The binding site on the DUF1801 domain-containing protein of Leptospira ognonensis poses a problem of mixed chemistry. Its helices expose leucine and alanine among charged and amide side chains, with a loop near the N-terminus alongside. A binder, here a nanobody of 113 residues, must cover the nonpolar surface while leaving the polar groups with partners or access to water. All structures and effects on binding described here are computed estimates, and none has been tested experimentally.

Target sequence: MHKQTKMDLQNPMVAEVYFNYPVAIREKLLQLRALVLLVARQTEGVGRIEEGLRWGEPSFLTTESKSGSTIRVHTVKNHPNQYAMYFNCKTDLINRFHQKYPTKLKFSGNRAILFELDEEIPLEIVKECITEALTYNLKKSKK

Starting nanobody: QVQLVESGGGLVQPGRSLRLSCAASGYTLKNALSAWYRQAPGKQRELVASILSPSLITYADSVKGRFTISRDNGKNTVYLQMNSLKPEDTAVYYCNVNFGAYWGQGTQVTVSS

Predicted complex (target, then binder):
């Protein structure tokens, strides 16, 4: 006797959004999700991540610690083979990432890192970007 | 449809070893965070070990040096080798993918003299 494994996120509205993505996109967005949560667990000062929706898109907030800036993951309009990690456009995060990784990452404006479905996520580089976002206010508070 | 099937649990004497397996279907483990959690009676579920890549492995302090997590991408299976088992390792062990996105049904491990 076996039981089909269901997606079991604490927030069922967030789980439904992930479930409704096309399968290939969903797998990649769940990989980005896992990376955000892994970085949060491993990074002092970040604490628990609140997962929710912003404009219907999966979002990651540091509401408990207030250590960082919001991260979102979603698709890219009119580009069915792309997905993205989005950052608050009022931060300088994308400018920092562009200067540090001008040829290793792809960007959209001042708000997103773009990914292609047929490419591997550069895990170490994206971990560094997530760390910068999740600790954004910790580094600002150091004078 | 995603299925995670754990196996390898059982009753063993202290100091012995067990190897847990979690075979996945409907989801590719190669690029996923795979983890083992455990829950003892009356306790909260706790992380035991996780693996995203060979260079990104985490262990709980209580199992470091005794347990080893590994993944065989060809078999789409993650393992937990549990050596030098202690009575406090007694728990239901759960396979997990991507921080709670998918859970197995669990396998009982009992360490008793």
């Amino acid at each position: 006797m076996h039981k089909q494994t269901k997606m079991d996120l604490q927030n069922p509205m967030v789980a439904e959004v992930y479930f409704n993505y096309p399968v290939a996109i969903r797998e990649k967005l769940l990989q980005l999700r896992a990376l955000v949560l892994l970085v949060a667990r491993q990074t002092e000062g970040v604490g628990r991540i609140e997962e929710g929706l912003r404009w219907g898109e999966p979002s990651f907030l540091t509401t408990e610690s207030k250590s960082g800036s919001t991260i979102r993951v979603h698709t890219v309009k009119n580009h069915p083979n792309q997905y993205a990690m989005y950052f608050n456009c009022k931060t300088d995060l994308i400018n920092r990432f562009h200067q540090k990784y001008p040829t290793k990452l792809k960007f959209s404006g001042n708000r997103a890192i773009l990914f292609e479905l047929d490419e591997e996520i550069p895990l170490e580089i994206v971990k560094e970007c997530i760390t910068e976002a999740l600790t954004y206010n910790l580094k600002k508070s150091k004078k | 449809q995603v299925q995670l099937v754990e196996s390898g649990g059982g009753l063993v004497q202290p100091g012995r070893s067990l190897r847990l397996s979690c075979a996945a279907s409907g989801y590719t483990l190669k690029n996923a965070l795979s983890a083992w959690y455990r829950q003892a009676p009356g306790k909260q579920r706790e992380l035991v070990a996780s693996i995203l890549s060979p260079s990104l492995i985490t262990y709980a302090d209580s199992v470091k040096g005794r347990f080893t997590i590994s993944r065989d991408n060809g078999k789409n299976t993650v393992y937990l080798q549990m050596n030098s088992l202690k009575p406090e390792d007694t728990a239901v062990y759960y396979c997990n993918v991507n921080f709670g996105a998918y859970w197995g049904q669990g396998t009982q491990v009992t360490v008793s003299s």

Residues are numbered sequentially along each chain, not by an antibody scheme. In the starting model, nanobody F99 in CDR3 lies against target A34, L37, L38 and R41, while CDR2 reaches target L38, Q42 and K127, and CDR1 meets target E27, Q31 and E120. Each mutant is made from and compared with the reference, the best design up to that point.

## Mutant 1: A101V

With A101V in CDR3, predicted affinity is higher. The alanine makes a backbone-to-backbone hydrogen bond with target D8, whereas the valine rests against target M7 and L30. Its branched side chain probably helps by covering these nonpolar residues. This mutant becomes the reference.

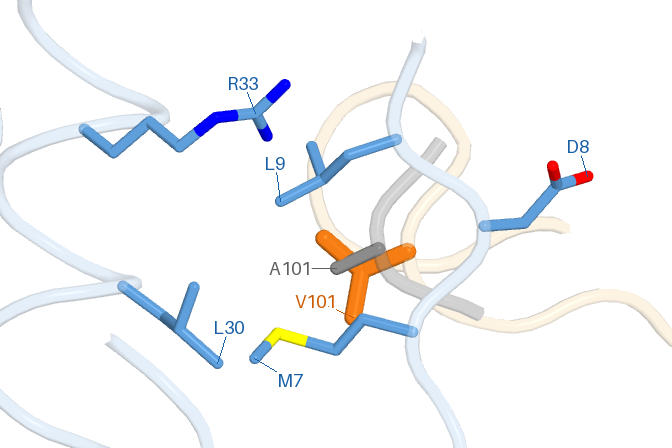
A101V beside target M7, D8 and L30, with the old side chain in gray, the new one in orange and target residues in blue. The close-ups each come from a single predicted structure, whose polar contacts are dashed; the text counts only contacts that most of the models share.

## Mutant 2: T58D

T58D in CDR2 is expected to reduce affinity. A hydrogen bond to target Q42 gives way to a salt bridge with target R41, and nanobody L52 gains contact with target L35. The ion pair may not repay the cost of partly desolvating a carboxylate and losing the hydrogen bond. The reference is unchanged.

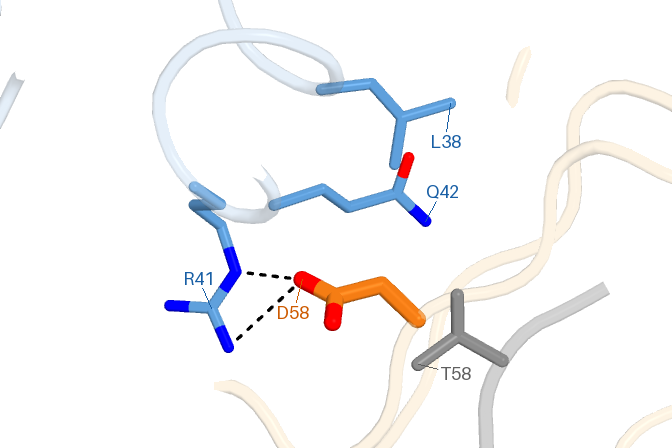
T58D with target L38, R41 and Q42.

## Mutant 3: G26R, S53G, S55G, F99L

Combining G26R in CDR1, S53G and S55G in CDR2, and F99L in CDR3 makes predicted affinity much lower. In the reference, nanobody G26 and S53 only graze the target, but S55 hydrogen-bonds to target E124 and F99 covers target A34, L37, L38 and R41. The mutant cannot be placed reliably on the target and is set aside. Losing the ring and the bonding hydroxyl could both matter, but the four effects cannot be separated.

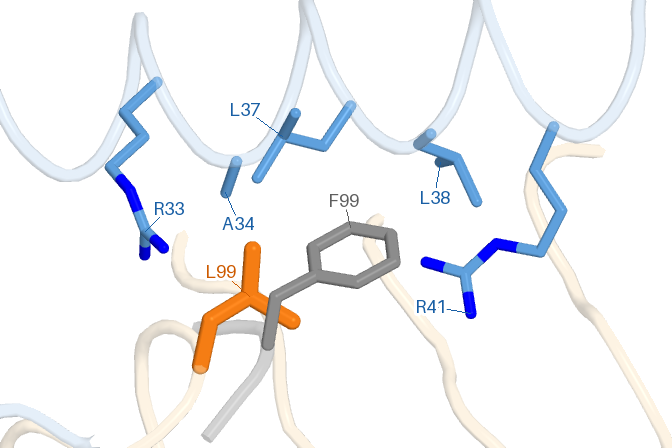
F99L with target A34, L37, L38 and R41.

## Mutant 4: Y27K, K30H, L52M, Y102L

Y27K and K30H in CDR1, L52M in CDR2 and Y102L in CDR3 are together expected to reduce affinity sharply. H30 replaces a salt bridge to target E120 with a hydrogen bond, K27 loosens the contact with target E27, and L102 loses target Q4. The nanobody shifts, with M52 leaving target L38 for Q31 and L35, and nanobody V101 parting from target M7. Several of these losses may contribute, and none of the mutations is kept.

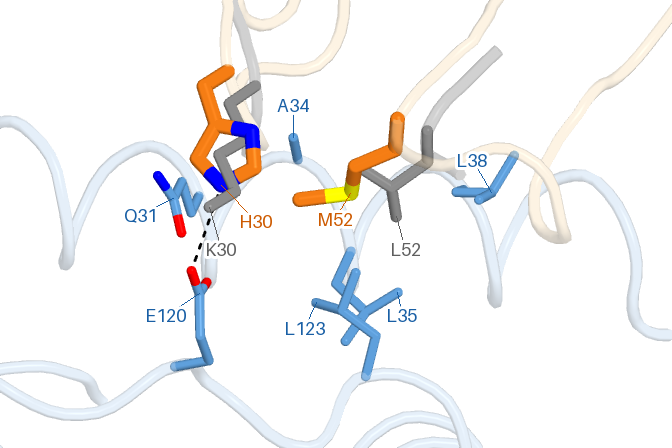
L52M and K30H with target L35, L38, E120 and L123.

## Mutant 5: L52I, S55T, T58D, F99Y

When L52I, S55T and T58D in CDR2 accompany F99Y in CDR3, predicted affinity is higher. I52 adds target L35 to its neighbors L38 and L123, T55 preserves the hydrogen bond to target E124, and D58 pairs with target R41. Y99 covers target A34, L37 and L38 and makes a backbone hydrogen bond to target R33, but no longer touches R41.

Elsewhere, nanobody L33 reaches target A34 and the backbone of nanobody I57 bonds to target Q42, while nanobody N31 loses its packing against target Q31. All four mutations enter the reference. Since T58D alone is unfavorable, its companions may either outweigh it or give it a better setting.

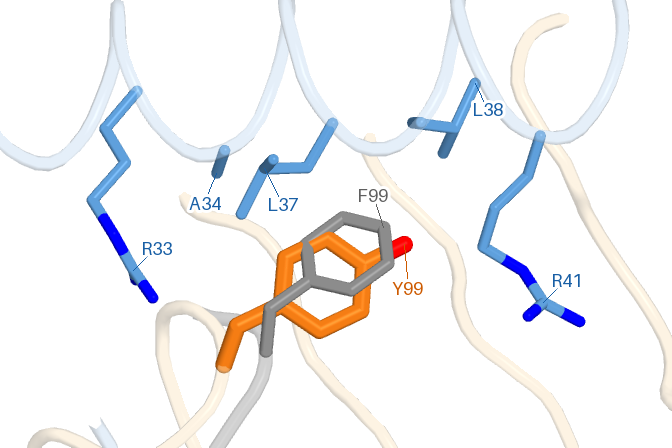
F99Y with target R33, A34, L37 and L38.

## Mutant 6: Y99F

The CDR3 reversion Y99F gives a much lower predicted affinity. Both rings lie on target A34, L37 and L38, and both residues make the backbone hydrogen bond to target R33, so the contacts do not explain the difference. The comparison nevertheless isolates the tyrosine hydroxyl as valuable in this background, and Y99 stays.

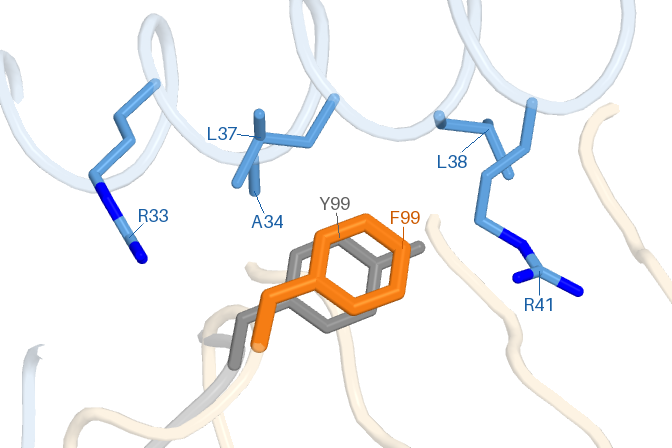
Y99F with target R33, A34, L37 and L38.

## Mutant 7: Y27F, S53N, G100I, Y102F

Y27F in CDR1, S53N in CDR2, and G100I and Y102F in CDR3 are jointly expected to reduce affinity greatly. In the reference, nanobody Y27 hydrogen-bonds to target E27 and G100 pairs backbone to backbone with target D8, while the other two positions contribute little contact. No dependable binding arrangement emerges for the mutant, which is dropped. Removing the Y27 hydroxyl or restricting the loop at position 100 could be responsible.

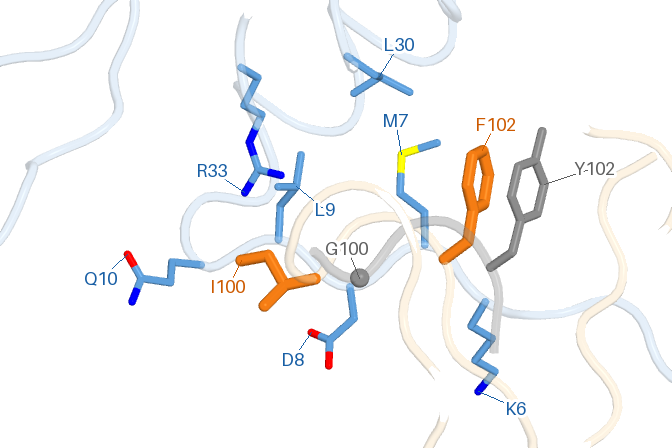
G100I and Y102F with target K6, M7, D8 and L30.

## Mutant 8: A32K, I52L, P54S, N98Y

For A32K in CDR1, I52L and P54S in CDR2, and N98Y in CDR3, predicted affinity is far lower. K32 forms a salt bridge with target E27, and Y98 reaches target F19, R26 and E27, but L52 loses target L123 and position 54 remains out of steady contact. As the nanobody shifts, its L33 leaves target L38, its Y99 leaves target L37, and both backbone bonds to target R33 disappear. The new contacts apparently fail to replace the central ones, so the reference stands.

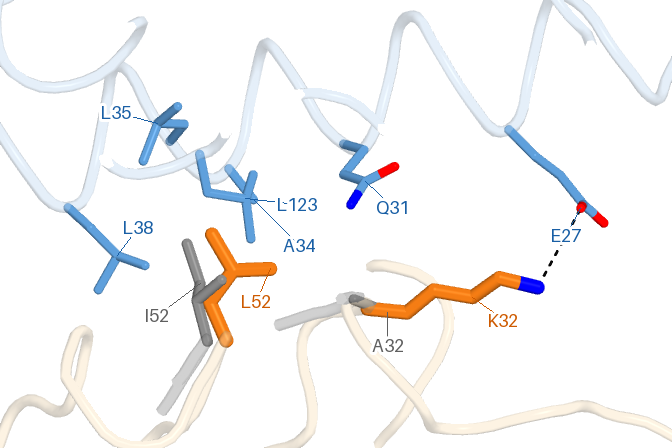
I52L and A32K with target E27, L35, L38 and L123.

## Mutant 9: L33F

L33F in CDR1 is expected to reduce affinity strongly. Leucine touches target A34 and L38, whereas phenylalanine touches only A34. Nanobody N31 gains contact with target L123, but nanobody G100 loses its bond to target D8. The rigid ring may fit poorly against the helix and disturb the seating of CDR3. Leucine is retained.

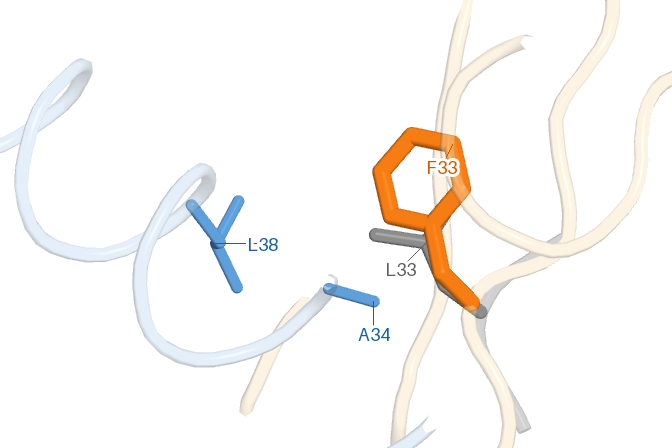
L33F with target A34 and L38.

## Mutant 10: Y102W

Y102W in CDR3 leaves predicted affinity much lower. The tyrosine only brushes target K6 and E27, and the tryptophan finds no stable partner. Neighboring framework residue W103 also loses contact with target D8, suggesting that the larger ring disturbs this end of the loop. Y102 remains in the reference.

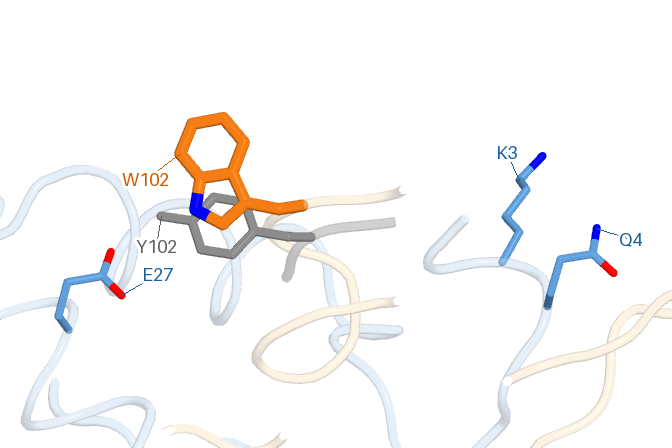
Y102W with target K3, Q4 and E27.

## Mutant 11: I57L, Y99F

Pairing I57L in CDR2 with Y99F in CDR3 is expected to reduce affinity greatly. L57 preserves the backbone hydrogen bond to target Q42, while F99 keeps target R33, A34 and L38 but loses L37. The result resembles that of Y99F alone, so it says little about leucine at position 57. The pair is not adopted.

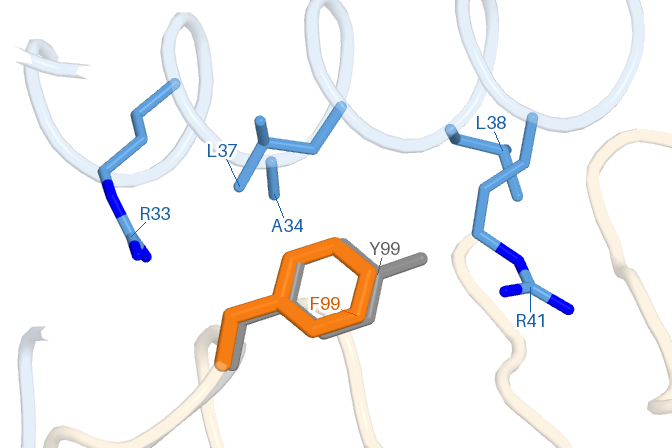
Y99F with target A34, L37, L38 and R41.

## Mutant 12: I57L, D58Y

Together, I57L and D58Y in CDR2 are expected to enhance affinity. The backbone bond from position 57 to target Q42 persists. Y58 gives up the aspartate's salt bridge to target R41 and its contact with Q42, but still lies against the arginine, whose flat guanidinium group and aliphatic stem can suit an aromatic ring. Nanobody L56 gains target L35 and nanobody N98 gains target A34, suggesting a closer fit along the helix. Both mutations pass into the reference.

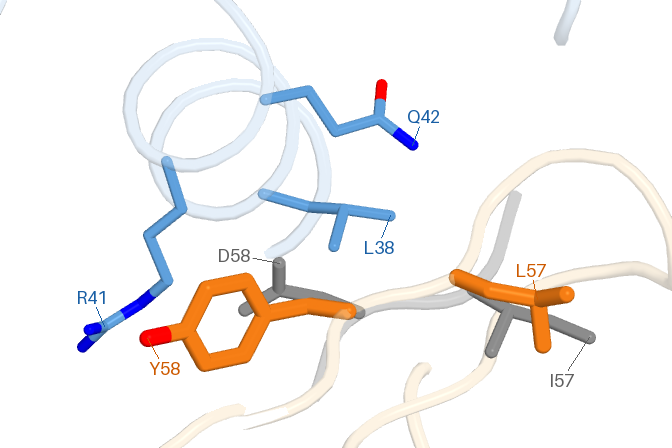
D58Y and I57L with target L38, R41 and Q42.

## Mutant 13: Y58D

With the CDR2 reversion Y58D, predicted affinity is lower. The salt bridge to target R41 returns, but nanobody L56 and N98 lose their respective contacts with target L35 and A34. Because L57 is held constant, this isolates an advantage of tyrosine over aspartate, plausibly through better packing nearby. Y58 is kept.

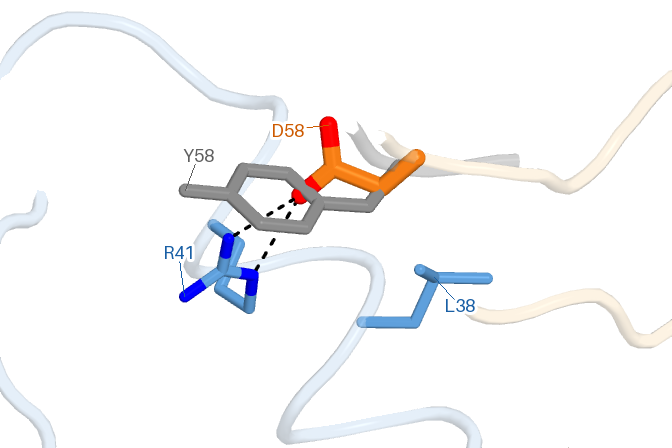
Y58D with target L38 and R41.

## Mutant 14: N31Q, L56D, N98H, G100Y

N31Q in CDR1, L56D in CDR2, and N98H and G100Y in CDR3 yield a far lower predicted affinity. The glutamine engages target E120, I121 and L123 more closely, H98 adds target L30 and Q31, and Y100 retains the backbone bond to target D8. D56 trades packing on target L35 and L38 for a hydrogen bond to Q42 and a salt bridge to K127, bringing its negative charge near target E124.

Nanobody Y27 gains packing on target E27, but nanobody L47, I52 and T55 lose target R41, L123 and E124, respectively. Repulsion and lost nonpolar cover are plausible causes, although no mutation is isolated. The set is discarded.

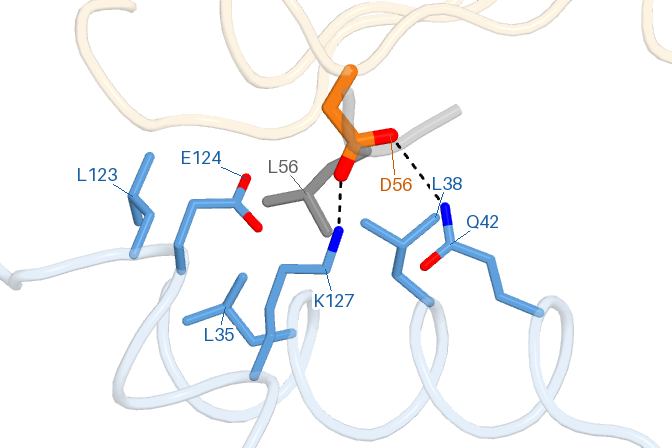
L56D with target L35, L38, Q42, E124 and K127.

## Mutant 15: N31Y

On its own, N31Y in CDR1 is expected to reduce affinity. The asparagine lightly touches target Q31, E120 and L123, whereas the tyrosine leans on E120 and hydrogen-bonds to it. Nanobody L56 meanwhile loses target L35, so a gain at the rim may come at the expense of central packing. The reference keeps N31.

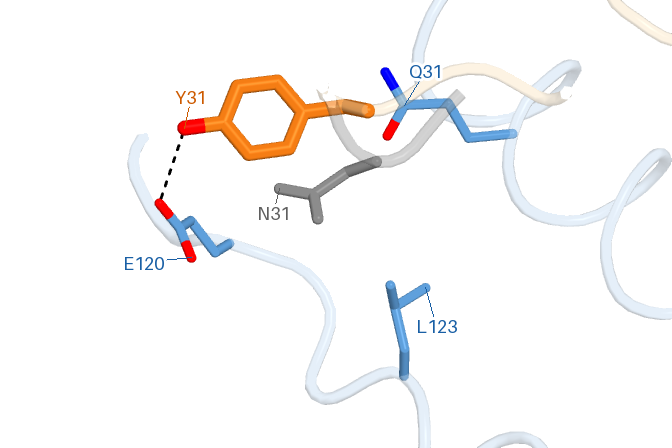
N31Y with target Q31, E120 and L123.

## Mutant 16: L56P, Y58R, Y99F, G100S

With L56P and Y58R in CDR2 and Y99F and G100S in CDR3, predicted affinity is much lower. The nanobody adopts a different orientation, in which R58 leaves target R41 for E16, F19 and N20, and F99 moves to a patch including target L9, Y18 and F19. P56 loses the leucine's contacts, and S100 lacks the bond to target D8. Altering several anchors at once probably disfavors the original arrangement. None of these mutations is carried forward.

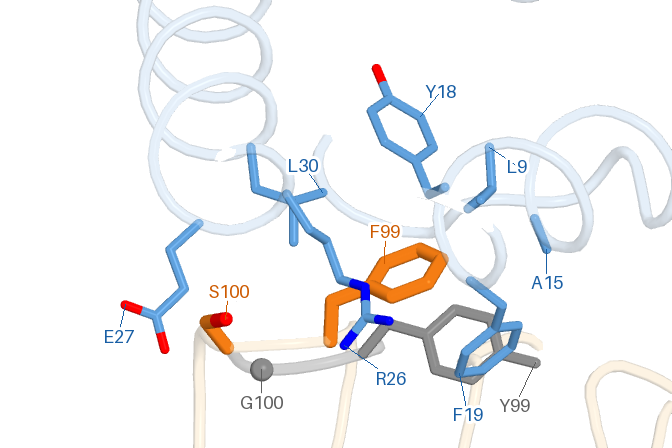
Y99F and G100S with target L9, Y18, F19 and L30, the old binder being laid onto the new pose.

## Mutant 17: G100F

G100F in CDR3 is expected to reduce affinity sharply. The glycine bonds to the backbone of target D8, whereas the mutant has no reliable modeled placement. Glycine may allow a loop conformation that other residues adopt less readily. Simple lack of room is an incomplete explanation, since tyrosine preserves this bond in mutant 14. G100 is retained.

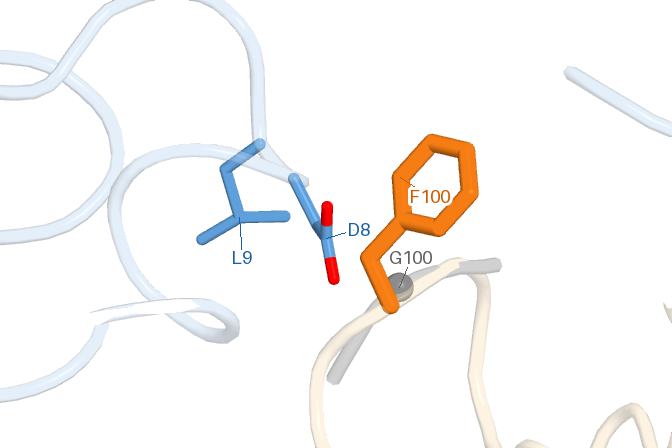
G100F with target D8 and L9.

## What the predictions favor

The best design overall is mutant 12, whose predicted affinity is much higher than that of the starting nanobody and whose interface is modeled with confidence. It carries L52I, S55T, I57L, T58Y, F99Y and A101V.

Final nanobody: QVQLVESGGGLVQPGRSLRLSCAASGYTLKNALSAWYRQAPGKQRELVASIISPTLLYYADSVKGRFTISRDNGKNTVYLQMNSLKPEDTAVYYCNVNYGVYWGQGTQVTVSS

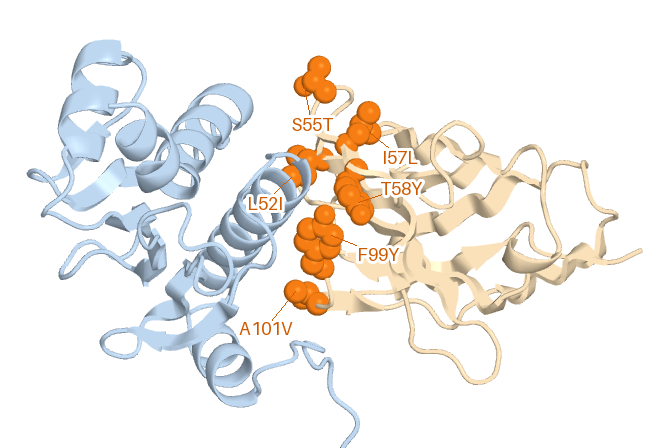
The final complex, with the target in pale blue, the nanobody in pale orange and side chains that differ from the start as orange spheres.

The predictions favor aliphatic cover over the target's exposed nonpolar residues. Nanobody L33, I52 and L56 share the patch formed by target A34, L35, L38 and L123, while nanobody V101 covers target M7 and L30. Tyrosine is preferred to phenylalanine at nanobody position 99, over target A34, L37 and L38, and to aspartate at position 58, where it joins framework L47 against target R41.

Polar contacts surround this core. The backbones of nanobody L57 and G100 bond to target Q42 and D8, respectively, and those of N98 and Y99 to target R33. Hydroxyl-bearing residues meet the target's acids, with nanobody Y27 and Y102 at E27 and nanobody T55 at E124, while nanobody K30 pairs with target E120, although most of these contacts are not tested singly.

The models disfavor replacing glycine at nanobody position 100, removing the hydroxyl at 99, and introducing larger aromatic side chains at 31, 33 or 102. Less directly, they argue against an acid or a proline at 56. Across the series, they favor preserving the leucine packing and backbone hydrogen bonds over adding a salt bridge or rim contact that displaces them.